# Substitutions in a minibinder against a sigma-70 region 2 domain protein

The target was an RNA polymerase sigma-70 region 2 domain-containing protein from Lachnospiraceae, possibly just one domain of it. The binder had 93 residues. All structures and binding effects described here were computed, and none was measured.

Target sequence: MEDQKIIALYFQRAETAITESKNKYSRLLLSISYGILKIMADAEECENDTYLKTWNAIPPKQPENLQAFLSKIVRNLSLDRYDSLHAEKRGGGEVPVVLEELSEVLPDKGAIPGESN

Starting binder sequence: EEEEEEEEIEKILFFIEEFISLLRSIVSQSGNEEARRLLRRLESFRKMLKEGELSPEEMLEAFRDLYRQFLEFLENFDDFDDDDERRRKRRRR

Co-folded model of the target and the binder:
Amino acid sequence: MEDQKIIALYFQRAETAITESKNKYSRLLLSISYGILKIMADAEECENDTYLKTWNAIPPKQPENLQAFLSKIVRNLSLDRYDSLHAEKRGGGEVPVVLEELSEVLPDKGAIPGESN
Amino acid sequence: EEEEEEEEIEKILFFIEEFISLLRSIVSQSGNEEARRLLRRLESFRKMLKEGELSPEEMLEAFRDLYRQFLEFLENFDDFDDDDERRRKRRRR
Repeated sequence: MEDQKIIALYFQRAETAITESKNKYSRLLLSISYGILKIMADAEECENDTYLKTWNAIPPKQPENLQAFLSKIVRNLSLDRYDSLHAEKRGGGEVPVVLEELSEVLPDKGAIPGESN
Repeated sequence: EEEEEEEEIEKILFFIEEFISLLRSIVSQSGNEEARRLLRRLESFRKMLKEGELSPEEMLEAFRDLYRQFLEFLENFDDFDDDDERRRKRRRR
């Protein structure tokens, strides 16, 4: 579905706006959040919170780029959760992702929402 | 072991392809110069991965650096108006 149609669903208060956003952008949002948090359950919660924040922001916001809008929100939510878990602000120089942890993000057979990839 | 390395490359490519897709969208809509520069770095890295030009250590170091740059890009990207969050993050010490 085109992003402009997804945004129109948010304006119509149709809950399918969330479903369509998840179908299209879940992989991107999870990649951002998991890279920060390194725990899939926490990344999934940040993803869901991203859709809730978007639901409350549109209307009246009209993002020119829905993909970027969602990405910035999930990044901010993930960093806020990271800070809460560590009781300190983000430390400089920490690397958020290692290859072994990536196996939990990448499906071998249909672990990502929607069809098998 | 060769299959394990190829699997790790595919895992990195999963992240890189998602970031490239976003940055291409931003460049297409606005011509954002920071997005264009980061996109070029990500595309160059993707090419090196697919051509097998990097050692495992080089792959990890480059990926970590590009991921950090991507998160910094998103922090500074001003395409939507959440002034309270931006003001708080910009004023951190």

The site spanned two helical stretches of the target, Arg27 to Ile36 and Gln67 to Arg75, plus the loop residues Glu64 and Asn65. The binder faced it with helices 1 and 3 and the loop after helix 3. The starting design served as the first lead.

## Phenylalanine in place of Tyr67, aspartate in place of Glu75

On binder helix 3, Tyr67 hydrogen-bonded to the backbone of target Ile32 and Ile36 and touched Gly35 and Val97. Glu75 formed a salt bridge with target Arg75 and a backbone hydrogen bond with Lys72.

The pair was predicted to boost binding and became the current lead. Phe67 lay against target Ile32, Gly35, Ile36 and Val98, while Asp75 kept the glutamate's interactions. A nonpolar ring may suit this hydrophobic patch, though neither substitution was tried alone.

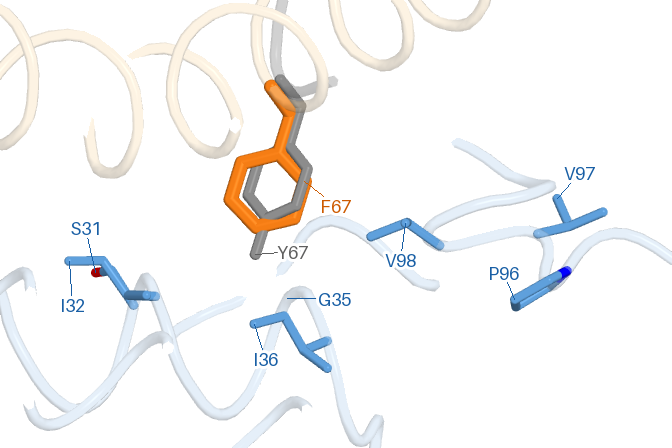
Phenylalanine (orange, new) in place of Tyr67 (gray, old), near target Ile32, Gly35 and Ile36 (blue). Each close-up shows one of several predicted models, with close polar atoms joined by dashes; the text goes by what most predictions agree on, which may be fewer bonds.

## Alanine in place of both Leu74 and Arg87

Binder Leu74, on helix 3, rested against target Ser71 and Arg75; Arg87, on helix 4, had no lasting contact.

This variant was expected to hurt and was set aside. Ala74 only grazed target Lys72 and Arg75, Ala87 stayed unengaged, and the binder shifted. A methyl group probably left too much of leucine's space empty.

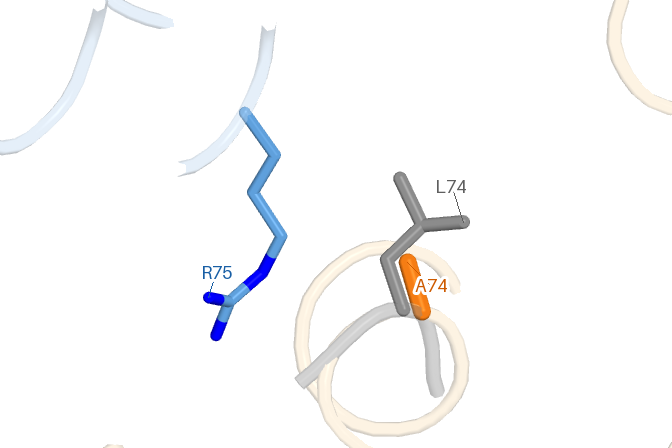
Alanine in place of Leu74, near target Arg75.

## Phenylalanine in place of Lys11

Lys11, on binder helix 1, leaned on target Leu106.

The substitution was predicted to be tolerated, without displacing the current lead. The ring just brushed target Tyr34, apparently trading one minor contact for another.

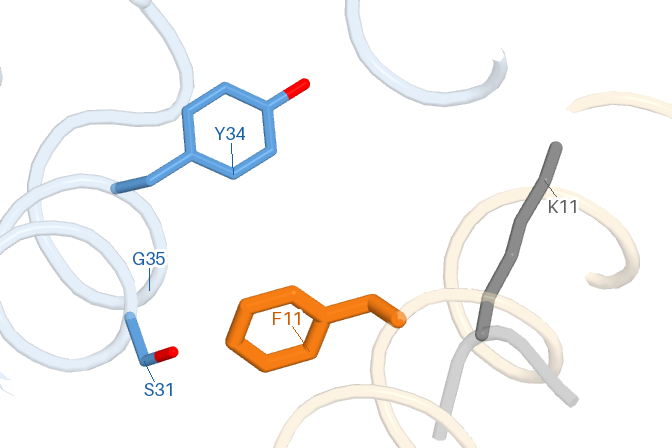
Phenylalanine in place of Lys11, near target Tyr34.

## Lysine in place of Leu22

Binder Leu22 sat on helix 1 against target Gln67 and Ala68.

Lysine was predicted to be severely damaging and was dropped. The binder could no longer be placed reliably, plausibly because burying a charge where leucine had fitted is costly.

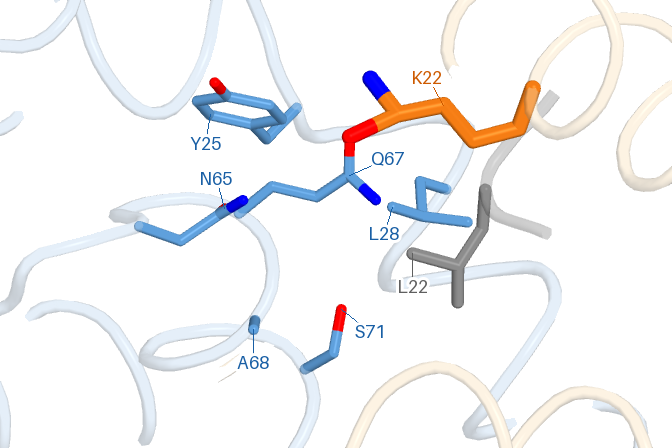
Lysine in place of Leu22, near target Leu28, Gln67 and Ala68.

## Glutamine in place of Glu8, valine in place of Ile26, phenylalanine in place of Leu71 and Leu74

On binder helix 1, Glu8 made no regular contact and Ile26 touched target Ala68. On helix 3, Leu71 met target Ile36 and Arg75, and Leu74 met Ser71 and Arg75.

Together these were predicted to diminish binding sharply, so the current lead stayed. Gln8 reached target Val105 and Leu106, and both rings found extra neighbors. However, Val26 lost target Ala68, and Phe67 lost Ile32 and Ile36. The bulkier rings may have pushed the binder out of its seat.

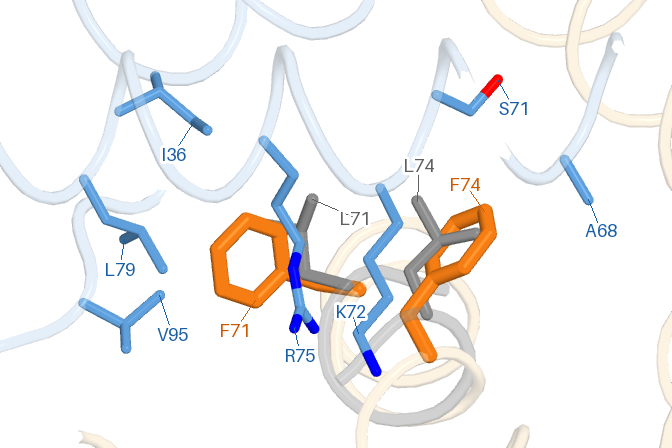
Phenylalanine in place of Leu71 and Leu74, near target Ile36, Ser71 and Arg75.

## Histidine in place of Ser21, aspartate in place of Phe80

In the current lead, Ser21 on helix 1 only skimmed target Gln67, and the loop residue Phe80 had no persistent partner.

Little change in binding was expected, and the variant was not kept. Although the binder moved, His21 also skimmed target Gln67 and Asp80 remained free, suggesting that neither position bore much load.

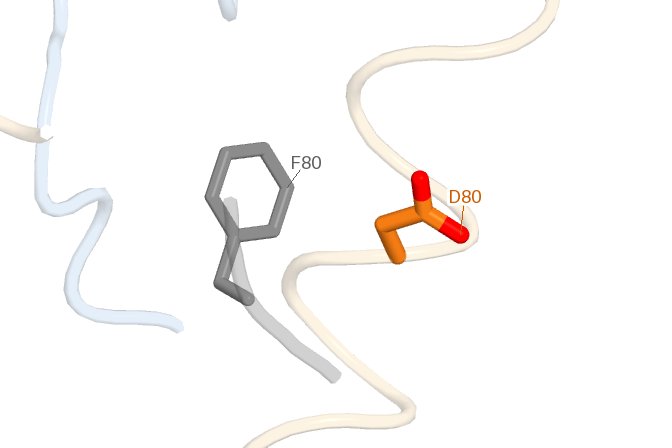
Aspartate in place of Phe80, with no target residue close enough to show.

## Leucine in place of Phe15, asparagine in place of Ile26 and Leu71, glycine in place of Asp78

On binder helix 1, Phe15 touched target Ser31 and Val105 to Pro107, and Ile26 touched Ala68. Leu71 on helix 3 met target Ile36 and Arg75, while Asp78 in the loop grazed Lys72.

The set was expected to hurt badly and was discarded. No dependable arrangement emerged. Polar amides at two hydrophobic contacts were a plausible cause, but individual effects could not be separated.

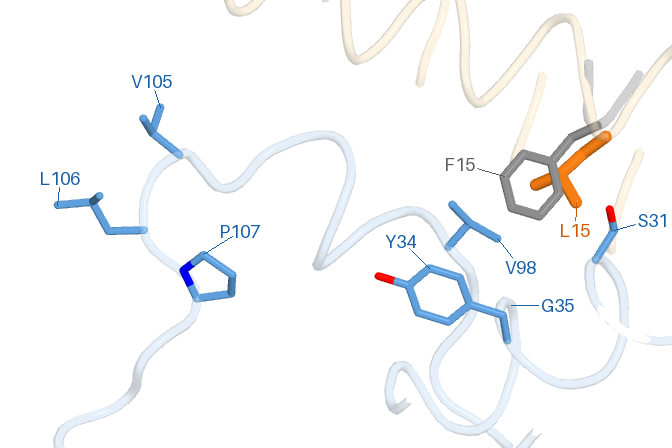
Leucine in place of Phe15, near target Ser31, Val105, Leu106 and Pro107.

## Serine in place of Glu10, alanine in place of Ser25, tyrosine in place of Met59, glutamine in place of Arg87

Of these binder residues, only Ser25 on helix 1 engaged the target, hydrogen-bonding to Asn65. The others lay on helices 1, 3 and 4.

The combination was predicted to be tolerated, leaving the current lead in place. Ala25 lost the bond and the other new residues stayed unengaged. Either the bond mattered little, or new contacts with target Leu99, Leu102 and Leu106 compensated as the binder shifted.

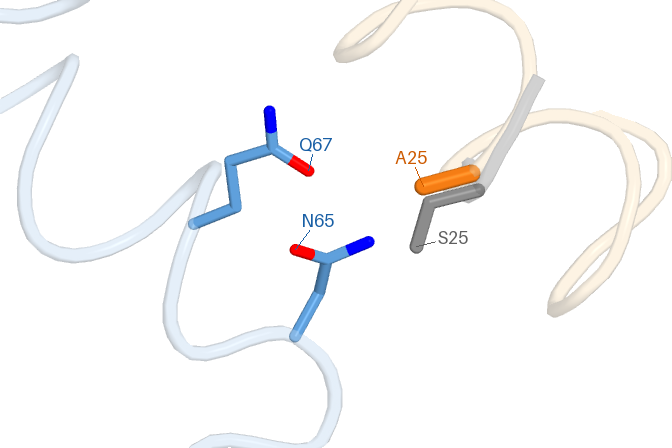
Alanine in place of Ser25, near target Asn65 and Gln67.

## Valine in place of Ile12

Binder Ile12, on helix 1, contacted target Leu102.

Valine was expected neither to help nor to hurt, and was not retained. The shorter side chain lost that contact, which therefore seemed dispensable.

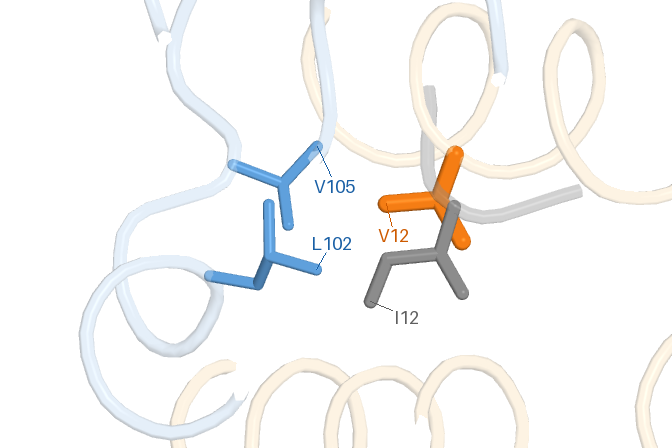
Valine in place of Ile12, near target Leu102 and Val105.

## Leucine in place of Phe67, tyrosine in place of Phe80

Binder Phe67 covered target Ile32, Gly35, Ile36 and Val98 from helix 3; Phe80 in the loop was unengaged.

This pair was predicted to diminish binding and was rejected. Tyr80 reached target Phe69, but Leu67 kept only Gly35. Leucine probably could not span the patch as the flat ring had.

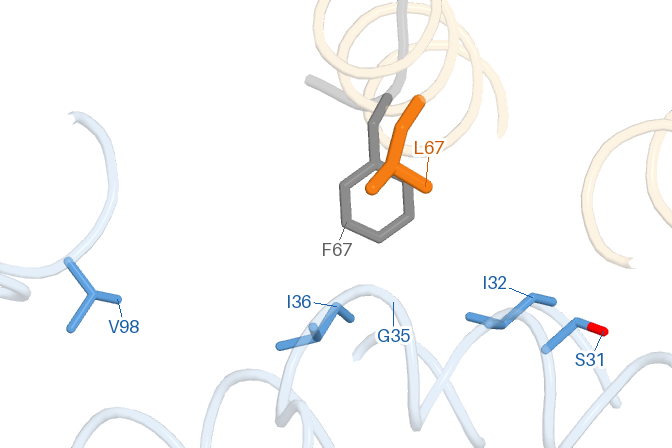
Leucine in place of Phe67, near target Ile32, Gly35 and Ile36.

## Histidine in place of Phe67

This variant altered only binder Phe67, the ring over target Ile32, Gly35, Ile36 and Val98.

Histidine was predicted to be damaging, so phenylalanine stayed. Like leucine, it retained only target Gly35. The patch seemed to need a ring both large and nonpolar.

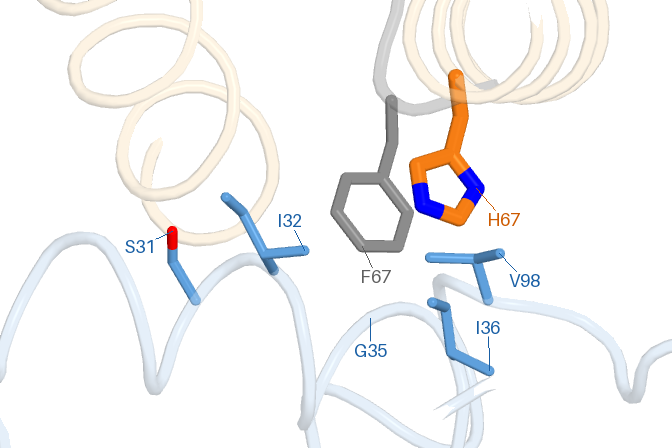
Histidine in place of Phe67, near target Ile32, Gly35 and Ile36.

## Valine in place of Ile12, alanine in place of Glu18 and Leu71, glutamine in place of Leu74

On binder helix 1, Ile12 touched target Leu102, and Glu18 touched Arg27 and Leu28. On helix 3, Leu71 and Leu74 both met target Arg75, as well as Ile36 and Ser71 respectively.

A large loss of binding was predicted, and the variant was abandoned. Its position on the target was too uncertain to assign contacts. Since Val12 alone had been tolerated, lost packing at the other positions was the likelier cause.

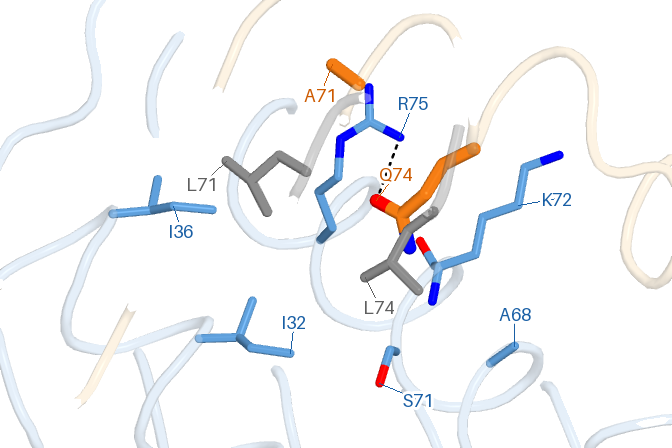
Alanine in place of Leu71 and glutamine in place of Leu74, near target Ile36, Ser71 and Arg75.

## Tyrosine in place of Phe77

Phe77, in the binder loop after helix 3, rested on target Ala68 and hydrogen-bonded to Lys72 through its backbone.

Tyrosine was predicted to be advantageous, and this variant became the current lead. The binder shifted, but Tyr77 kept the same partners, so the contacts did not explain the gain.

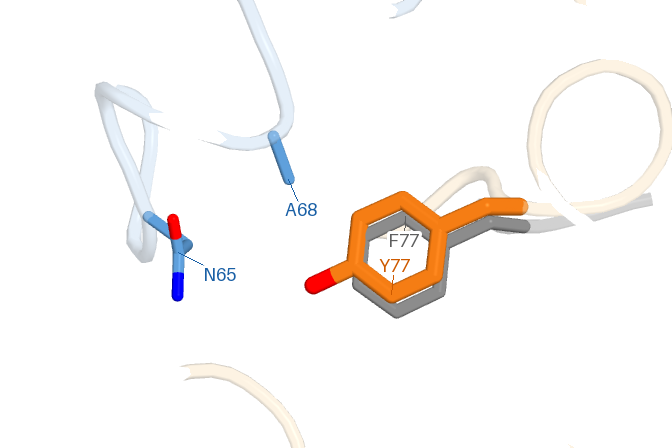
Tyrosine in place of Phe77, near target Asn65 and Ala68.

## Alanine in place of Glu7

Glu7, early in binder helix 1, had no sustained target contact.

Binding was predicted to stay about the same, and the current lead stood. Ala7 was equally unengaged, consistent with a position outside the interface.

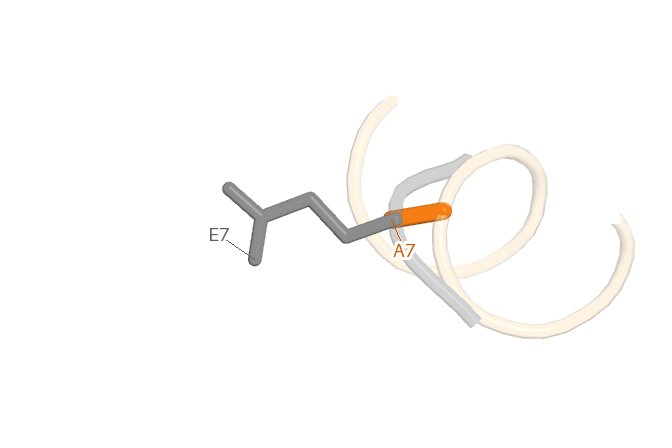
Alanine in place of Glu7, with no target residue close enough to show.

## Phenylalanine in place of Asp65

Binder Asp65, on helix 3, made no regular contact with the target.

The substitution was predicted to be tolerated but was not carried forward. The ring found no stable partner, so its hydrophobic surface apparently went unused.

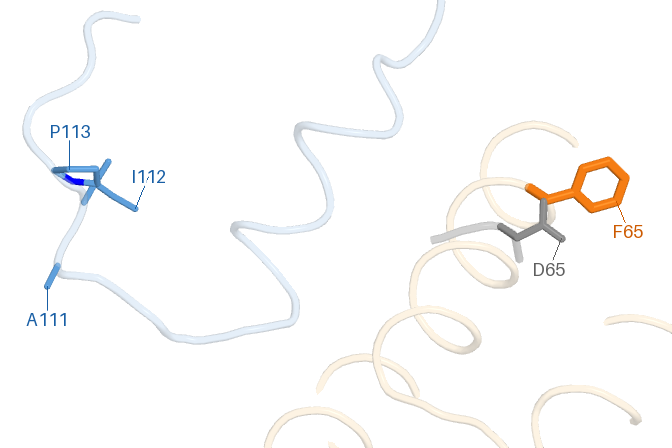
Phenylalanine in place of Asp65, with target Ala111, Ile112 and Pro113.

## Methionine in place of Glu4, phenylalanine in place of Lys11, glutamine in place of Phe15, aspartate in place of Ser21

All lay on binder helix 1. In the current lead, Glu4 and Lys11 were unengaged, Phe15 touched target Ser31 and Tyr34, and Ser21 grazed Gln67.

The set was expected to help and became the current lead. Phe11 settled against target Tyr34, Gln15 hydrogen-bonded to the backbone of Ser31, and Asp21 hydrogen-bonded to Gln67. Met4 remained free, while binder Phe19 gained contact with target Ser31 and Ile32. Phe11 alone had been neutral on an earlier lead, so it may have benefited from Gln15 taking the place of a neighboring ring. No single substitution could be credited.

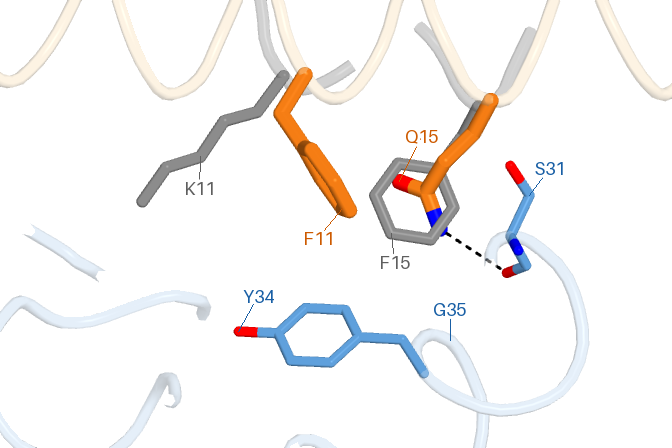
Phenylalanine in place of Lys11 and glutamine in place of Phe15, near target Ser31, Tyr34 and Gly35.

## Tryptophan in place of Tyr77

Tyr77, in the binder loop, touched target Ala68 and made a backbone hydrogen bond to Lys72.

Tryptophan was expected to make little difference, so tyrosine stayed. Trp77 kept both interactions, suggesting room for a larger ring but no reward for it.

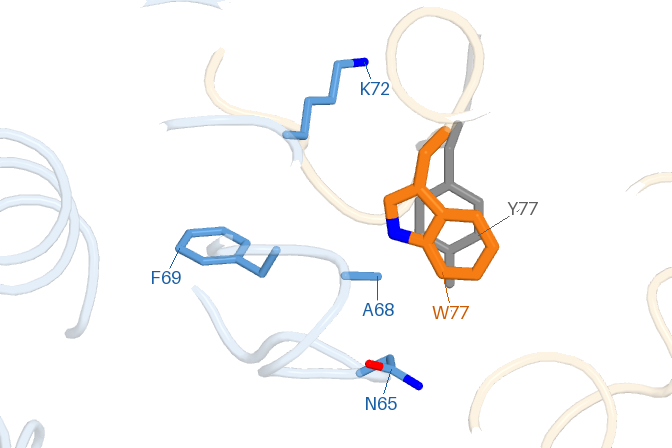
Tryptophan in place of Tyr77, near target Ala68, Phe69 and Lys72.

## The final design

The best design carried Met4, Phe11, Gln15, Asp21, Phe67, Asp75 and Tyr77. It was predicted to bind far better than the start, with a confidently modelled interface.

Final binder sequence: EEEMEEEEIEFILFQIEEFIDLLRSIVSQSGNEEARRLLRRLESFRKMLKEGELSPEEMLEAFRDLFRQFLEFLDNYDDFDDDDERRRKRRRR

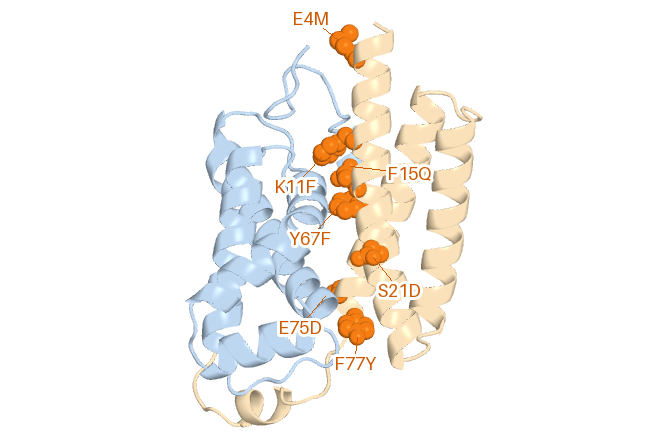
The final complex, with the target pale blue, the binder pale orange and substituted side chains as orange spheres.

## What the target wanted from a binder

The predictions favored a hydrophobic core, with binder Leu22 against target Leu28, Gln67 and Ala68, and Phe67 over Ile32, Gly35 and Ile36. They also favored keeping binder Ile26, Leu71 and Leu74, although these were only changed in combinations.

Around that core, the favored binder had an acidic residue at 75 for target Arg75 and tyrosine or tryptophan at 77 beside Ala68. Its Glu18 paired with target Arg27. Binder Phe11, Gln15 and Asp21 were favored as part of one set, supplying a ring for target Tyr34 and hydrogen bonds for Ser31 and Gln67.

The predictions argued against lysine at binder position 22, against leucine or histidine at 67 and, less conclusively, against smaller, bulkier or polar replacements at 71 and 74. Substitutions at binder positions 7, 12 and 65 offered no predicted gain.